# Fitting a minibinder to a rosid sulfurtransferase

The chemical problem at this site is covering a greasy surface with a polar border. The target, a rosid sulfurtransferase (possibly just one domain of it), presents exposed hydrophobic side chains next to threonines, loop backbone and charged residues. A binder has to bury the former while compensating any polar group it cuts off from water.

Target sequence: MKKIWVSNSMSKKGSKLVIKVKSNIEERTHQHIDARSKTRFDGAAPEPRKGIKSGHVPGSKCIPFMQMLDSSQTLLPSDELKKRFDQEGISLERPVVASCGTGVTACILALGLRRLGKPDVAVYDGSWTEWGSNPETPVESS

Starting binder, 87 residues: QEFLKVFLKKVLSILLKGDDDDKIKKSKVKKIYKESKKETEDEDDDSDEVKEFMKKIESSDDKGGLNIIKFIKHVFKFAVPFAKKFD

The two are predicted to dock like this:
């Protein structure tokens, strides 16, 4: 499972990763975390790109990537990182998939988890840009 | 902007694969830069932020590599402004 969610650079329209993320909504094999801002996650702010739905993937948890960083913009110490993941009920013992707007800041969540001893975090490369632009994908808002 | 997305993803992937606080080789970063330019077919001049980042990498001691803590700081200084605007 380690690399199933990491896309190649040539995703097809209607990416196979969309299918895997859709099945995870029901199967819950992976804990899904979203690095976007809370306002975008909640559907309260417009998406930066036109034609993209507001909200988040059903069942995902919001952990904005800035929560991984201190005021000097470096990764927090392990005990502080752990608190951030605990606040959202994320277990280090179960698989995790991370997403964001375009796949960049999900890597920052993955780095936080790696510092906690969990290096096998999957990244949904297409992220919200792919999910939110697909008319067939379900969305949830707070 | 497509170049920045591809480049940042690859640079952050280096950090994800660094296990034992190993130093980061500048040749690896240069390879990723070239791959990202080729992959996106981007011939535009680099932004000031990209130029500054690559300058820091070029000036590092190649034999010992760039210290992982300094590399992380350079990456985040480069990546966070991009992420606030686009991601």
């Amino acid at each position: 499972m380690k690399k199933i969610w990491v896309s190649n650079s040539m995703s097809k329209k209607g990416s196979k990763l969309v299918i895997k993320v859709k099945s995870n909504i029901e199967e819950r094999t992976h804990q899904h975390i979203d690095a976007r801002s809370k306002t975008r996650f909640d559907g309260a702010a417009p998406e930066p790109r036109k034609g993209i739905k507001s909200g988040h993937v059903p069942g995902s948890k919001c952990i904005p990537f800035m929560q991984m960083l201190d005021s000097s913009q470096t990764l927090l110490p392990s005990d502080e990182l752990k608190k951030r993941f605990d606040q959202e009920g994320i277990s280090l013992e179960r698989p995790v998939v991370a997403s964001c707007g375009t796949g960049v800041t999900a890597c920052i969540l993955a780095l936080g988890l790696r510092r906690l001893g969990k290096p096998d975090v999957a990244v949904y490369d297409g992220s919200w840009t792919e999910w939110g632009s697909n008319p067939e994908t379900p969305v949830e808002s707070s | 902007q497509e170049f920045l997305k591809v480049f940042l993803k690859k640079v952050l992937s280096i950090l994800l694969k660094g296990d034992d606080d190993d130093k980061i080789k500048k040749s690896k970063v240069k390879k990723i830069y070239k791959e990202s330019k080729k992959e996106t077919e981007d011939e535009d001049d680099d932004s000031d932020e990209v130029k500054e980042f690559m300058k820091k990498i070029e000036s590092s001691d190649d034999k010992g590599g760039l210290n992982i803590i300094k590399f992380i700081k350079h990456v985040f200084k480069f990546a966070v402004p991009f992420a606030k605007k686009f991601d």

None of these binders has been made or assayed, so all structures and binding effects are predictions.

The starting binder uses two helices. Helix 1 lies along the target's V104, C107 and L111, with its K9 reaching target D125. Helix 4 covers the target's F65, M66, L69 and I108, and the binder's terminal D87 hydrogen-bonds around target T102 and T105. Each mutant is built from, and compared with, the best design so far, which I call the reference. Swaps always refer to binder residues.

## Helix 4 and the surface from F65 to L111

Against the target, the L15G/K84M form is predicted to perform worse than the reference. Binder L15 normally rests on target L111, and K84 on target M66. Glycine removes a hydrophobic side chain and tends to destabilize helices, which could explain the loss. However, the mutant has no reliable pose, and the two swaps cannot be separated.

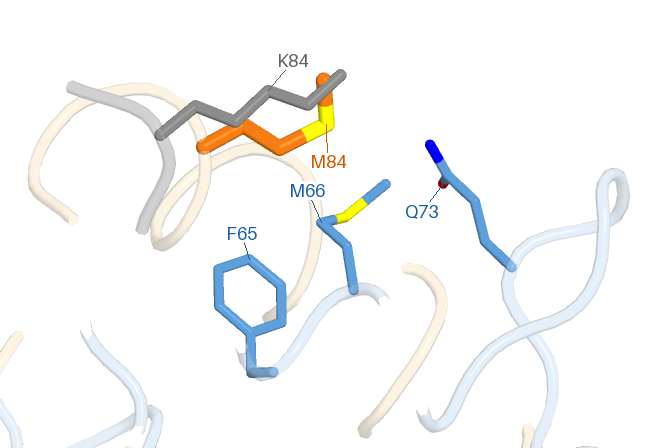
K84M near target F65, M66 and Q73, with the old side chain gray, the new one orange and target residues blue. Throughout, dashed lines are the polar contacts of just the one model drawn; the text follows the consensus of the predictions, so the two can differ.

The predicted binding call for D19Q/F76R is a large loss. Binder D19 only grazes target R114, whereas F76 sits among the target's L69, T74, L75, I108 and L111. No dependable pose emerges, but placing a charge in that mostly hydrophobic patch is the likelier problem.

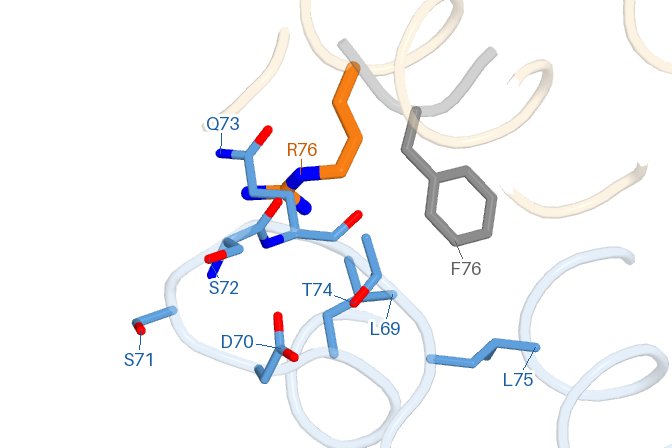
F76R laid onto the earlier design's pose, near target L69, Q73, T74 and L75.

F76K/F86V makes predicted binding much weaker, again with no trustworthy pose. Binder F86 has only a marginal contact with target T102 to lose. Both mutants with a positive charge at 76 fare badly, suggesting that this patch cannot repay the cost of stripping water from a cation.

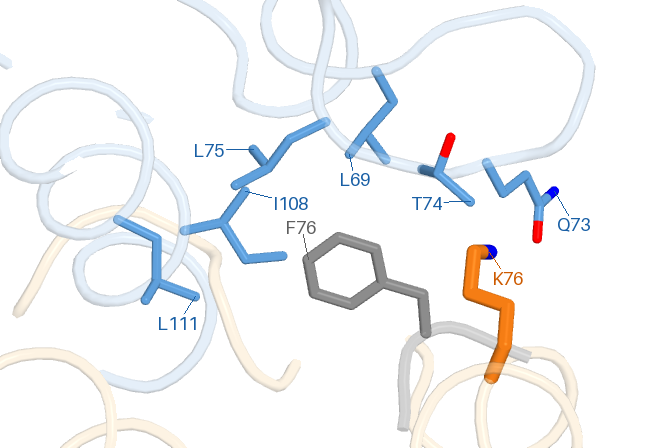
F76K laid onto the earlier design's pose, near target L69, L75, I108 and L111.

The D19E/A83Q form is expected to perform far worse than the reference. Glutamate keeps the charge at peripheral position 19, while glutamine puts a longer, polar side chain where binder A83 meets target F65. Crowding is plausible, though the pose is too uncertain to show it.

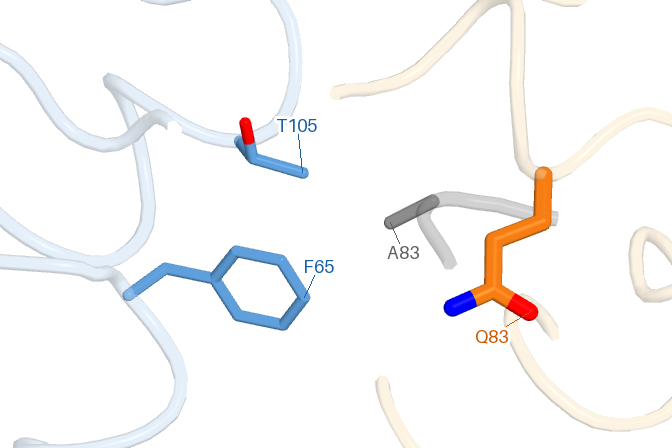
A83Q beside target F65 and T105.

## The T102 loop and the hydrophobic center

For K5E/E39D, the computed call is essentially no change, so the reference stays. Binder position 5 leans on target T102 as either lysine or glutamate, and position 39 is off the interface. The charge at 5 seems dispensable here, with binder K9 still present to pair with target D125.

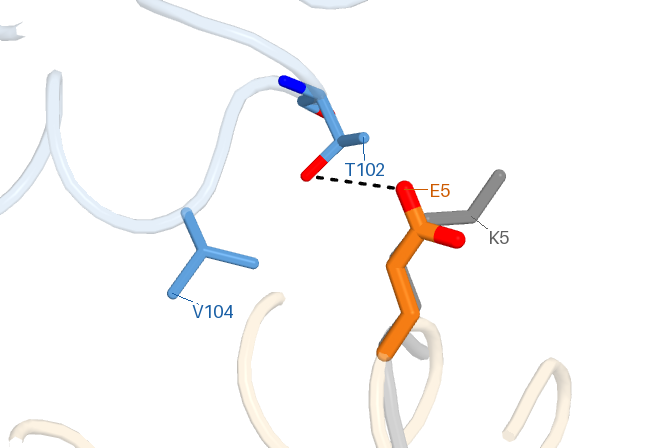
K5E beside target T102 and V104.

K5L/K9N makes modelled binding much weaker and leaves no reliable pose. In the reference, binder K9 lies over target G103 and V104, hydrogen-bonds to the backbone of T102 and D125, and forms a salt bridge with D125. Asparagine is shorter and neutral, and leucine at 5 offers no substitute amine, so this polar corner probably goes unsatisfied.

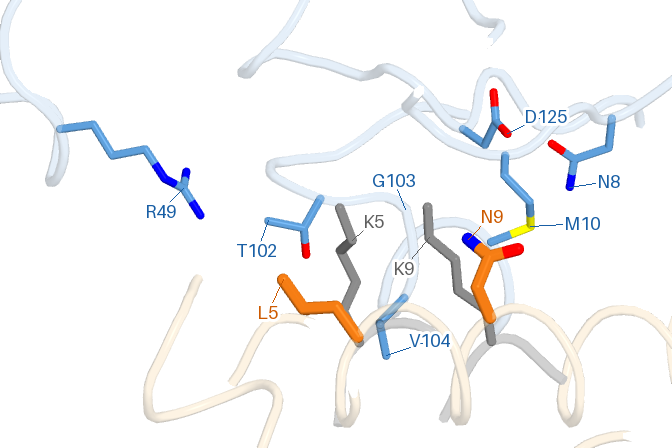
K5L and K9N near target T102, G103, V104 and D125.

Against the target, F76L/K77E is predicted to perform on a par with the reference and is not kept. Leucine retains only target I108 from the phenylalanine's broad footprint, and binder G18 loses its backbone hydrogen bond to target R114. Position 77 has no lasting contact either way. The thinner contacts do not explain the tie, but a smaller hydrophobe at 76 appears tolerable.

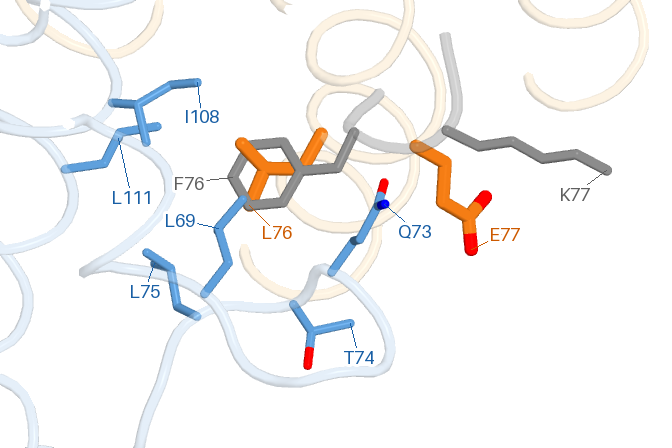
F76L and K77E near target L69, L75, I108 and L111.

The predicted call for K9M/G65T is a large gain, making this the new reference. Methionine gives up the salt bridge but keeps target G103 and V104 and reaches C107. Meanwhile, binder K5 takes over the hydrogen bonds to the backbone of target T102 and D125. Binder T65 makes no steady target contact, though replacing glycine could stiffen its strand. Either swap might be responsible.

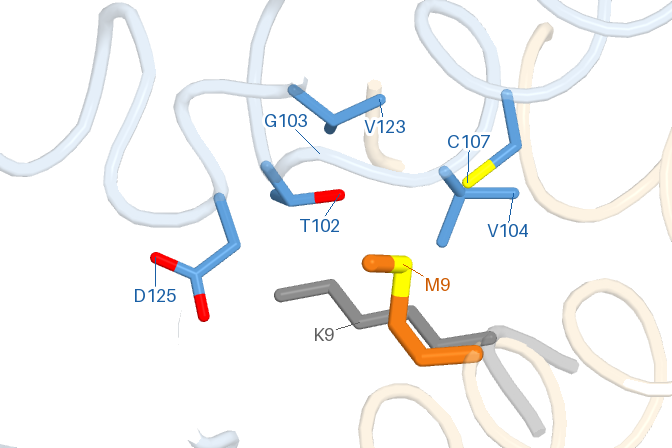
K9M near target T102, G103, V104, C107 and D125.

## Around target C107 and L111

L12W/L16W makes computed binding much weaker. Binder W12 extends from target C107 to I108 and L111, while W16 trades target L111 and a backbone hydrogen bond to R114 for target I4. Binder M9 also comes off target G103 and V104. Two indoles on successive helical turns may be too bulky for the helix to seat properly.

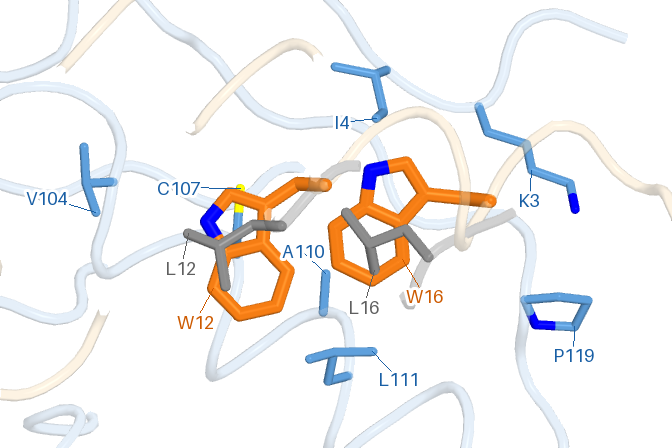
L12W and L16W near target I4, V104, C107, A110 and L111.

The L12F/D19E form is predicted to perform better than the reference and replaces it. Where binder L12 touches only target C107, phenylalanine spans V104, C107, I108 and L111. Binder V80 also regains a contact with target Q73. Since E19 still only brushes target R114, the ring filling hydrophobic space is the more likely explanation.

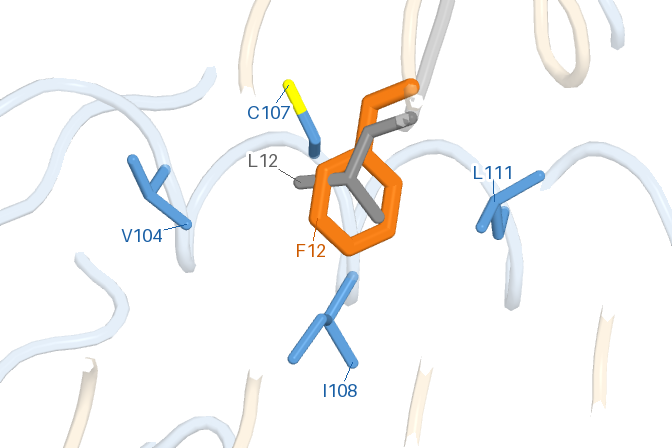
L12F against target V104, C107, I108 and L111.

For S13Y/F76W, the expected result is a large loss. Binder Y13 picks up target I4, but W76 holds only target L69 and I108, giving up L75 and L111. Leucine at 76 also sheds contacts without a penalty, so tryptophan's bulk may matter more than the missing contacts. The tyrosine could contribute too.

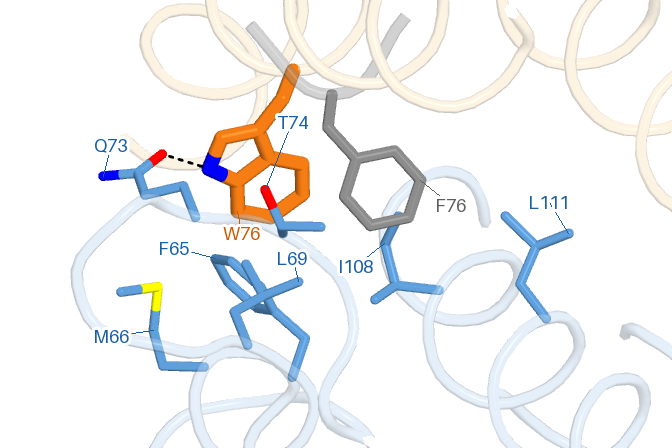
F76W near target L69, I108 and L111.

K5M/L16I makes predicted binding weaker. Isoleucine keeps leucine's contacts with target C107, A110 and L111, and its backbone hydrogen-bonds to R114. Methionine at 5 still touches target T102 but loses the hydrogen bonds to the T102 and D125 backbone. With M9 already in place, neither binder position now supplies an amine, which may be the cost.

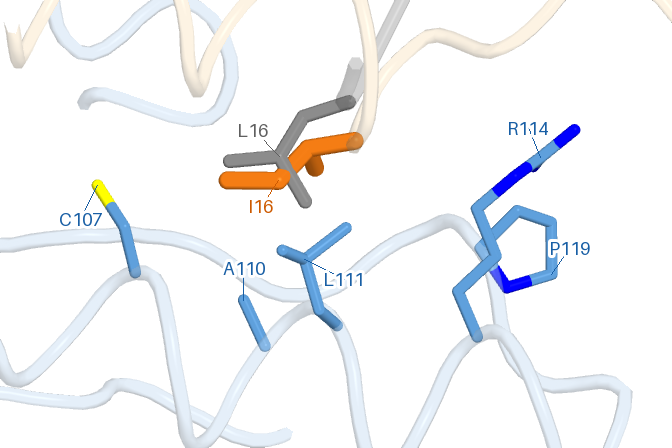
L16I near target C107, A110, L111 and R114.

## The polar rim and the binder's C-terminus

Against the target, G18Q/A83T/D87T is modelled to perform far worse than the reference. Binder D87 normally accepts hydrogen bonds from the backbone of target G101, T102 and T105 and from both threonine hydroxyls. T87 loses that network, keeping the backbone bond to target R40 and touching F65, while T83 leaves target F65. Binder Q18 makes a backbone bond to target R114, but the pose shifts and binder L16 and F76 lose some packing. Removing the carboxylate is a likely contributor, though it is not isolated.

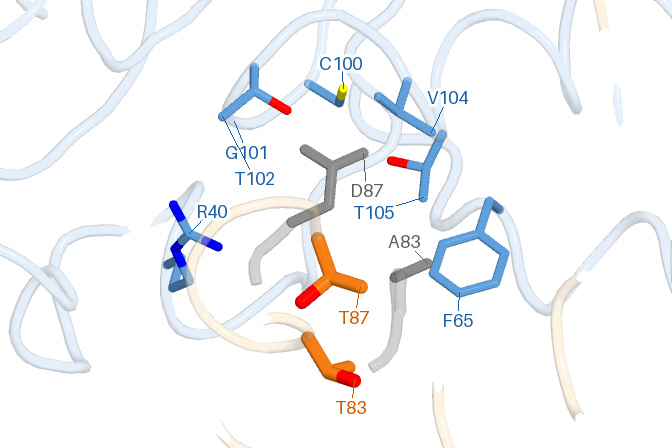
A83T and D87T near target R40, F65, G101, T102 and T105.

The computed call for K5M/F82Y is a loss. Binder M5 again cannot hydrogen-bond to the target's T102 and D125 backbone, and Y82 drops the contact that F82 makes with target V104. Both K5M mutants decline, supporting the idea that K5 matters when position 9 lacks a lysine.

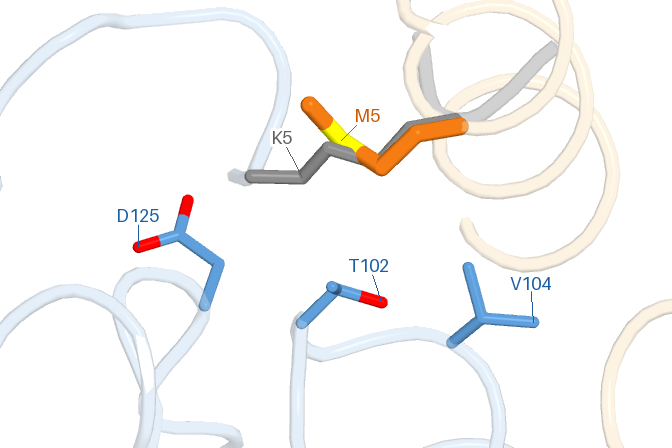
K5M near target T102, V104 and D125.

M9K/K17E/I72E makes predicted binding stronger and becomes the reference. The restored K9 recovers its salt bridge with target D125 and its hydrogen bond to the T102 backbone. Binder E72 forms a new salt bridge with target R115, where isoleucine had no steady contact, and E17 sits loosely near target R114. Better charge matching probably helps, although the credit is shared. This also cautions against attributing the earlier K9M/G65T gain to methionine alone.

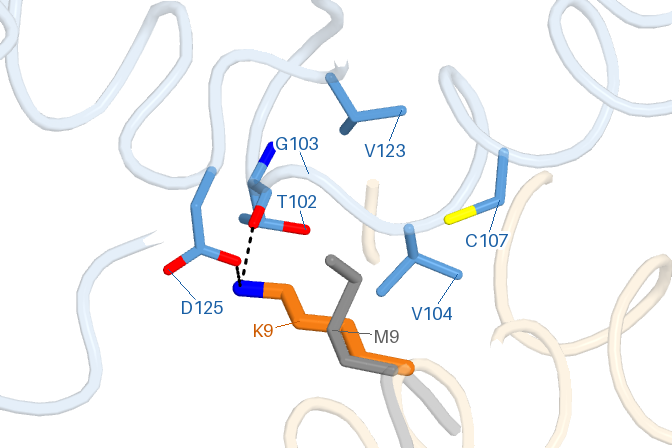
M9K near target T102, G103, V104 and D125.

The K38E/E43Y/S59K form is expected to perform on a par with the reference and is set aside. None of these binder positions has a lasting target contact before or after, which fits the tolerance for such different charges.

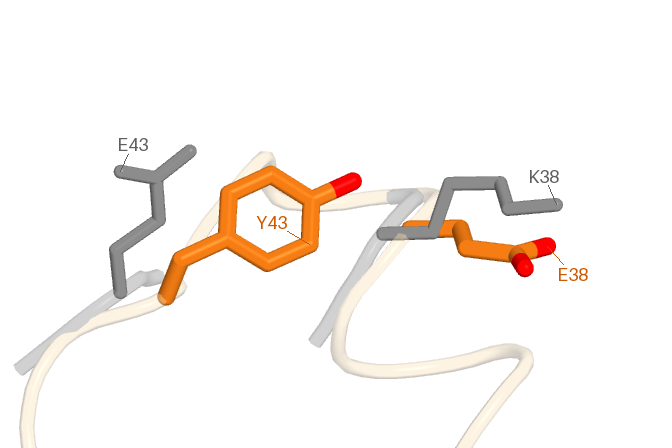
K38E and E43Y, with no target residue close enough to draw.

For I14V/K25D/A83G, the predicted call is about even, and the reference stands. Binder positions 14 and 25 are off the interface. G83 only skims target F65, but binder V80 now contacts that ring, perhaps compensating. Position 83 seems to accept shrinking more readily than growth.

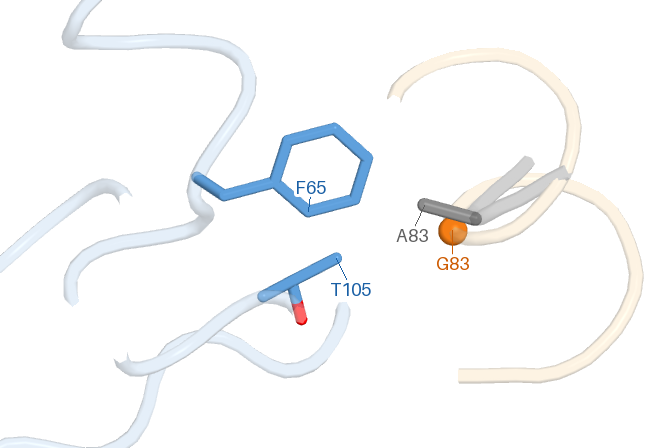
A83G beside target F65 and T105.

V80S/K84T/D87F makes modelled binding weaker. Binder S80 hydrogen-bonds to target Q73 but loses L69, and the shorter T84 hardly reaches target M66. F87 rests on target T102 and V104 and makes a backbone bond to G101, but lacks aspartate's bonds to T102 and T105. The new contacts apparently cannot offset the lost packing and polar network.

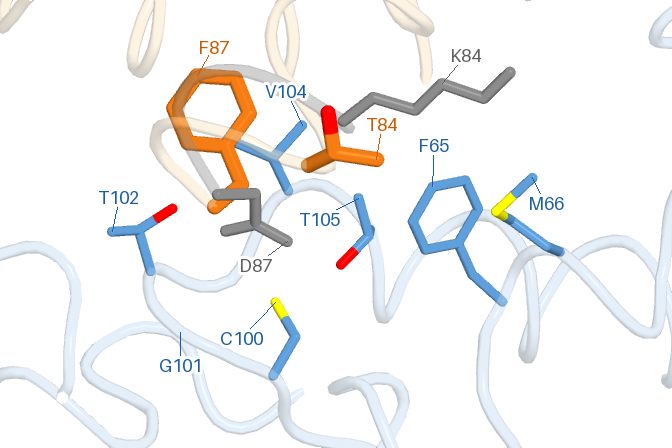
K84T and D87F near target M66, G101, T102, V104 and T105.

Against the target, L16P/E72D is predicted to perform far worse than the reference. Proline keeps the backbone bond to target R114 but loses C107, A110 and L111, and it may distort the end of helix 1. Aspartate, one methylene shorter than glutamate, no longer forms the salt bridge with target R115. The pose shifts, and both swaps could contribute.

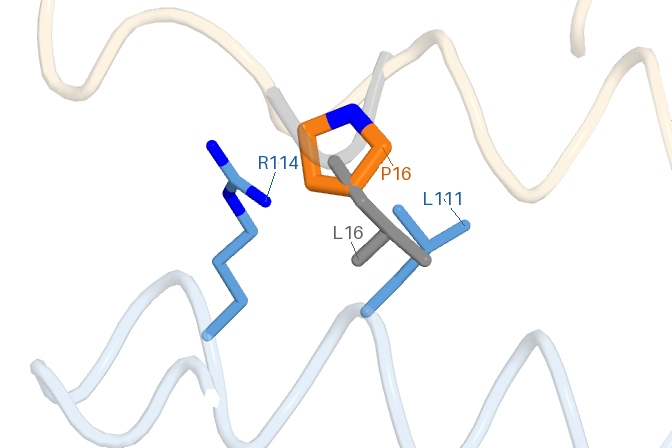
L16P near target L111 and R114, with the old binder laid onto the new pose.

## The whole interface

The best design is the reference established by M9K/K17E/I72E. Relative to the start, it carries L12F/K17E/D19E/G65T/I72E, with position 9 back to lysine. Its predicted binding is far better than the start's, and its interface is modelled with confidence.

Final binder: QEFLKVFLKKVFSILLEGEDDDKIKKSKVKKIYKESKKETEDEDDDSDEVKEFMKKIESSDDKGTLNIIKFEKHVFKFAVPFAKKFD

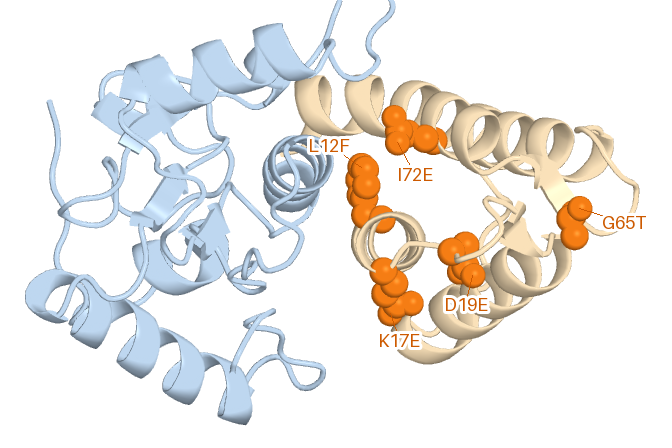
The final complex, with the target pale blue, the binder pale orange and side chains that differ from the start as orange spheres.

The predictions favor medium-sized hydrophobes over the target's V104, C107, I108 and L111: phenylalanine at binder 12, leucine at 15 and 16, and phenylalanine or leucine at 76. Binder V80 and K84 extend the packing to target L69 and M66, and position 83 is best kept small beside target F65.

Around that center, they favor a lysine at binder 9 or 5 facing target T102 and D125, glutamate at 72 to reach target R115, and aspartate at 87 for target T102 and T105. Since the swaps come in groups, these individual preferences are inferences. On that basis, avoid positive charge or tryptophan at 76, paired tryptophans at 12 and 16, glycine at 15, proline at 16, larger polar residues at 83, and removing both lysines from positions 5 and 9.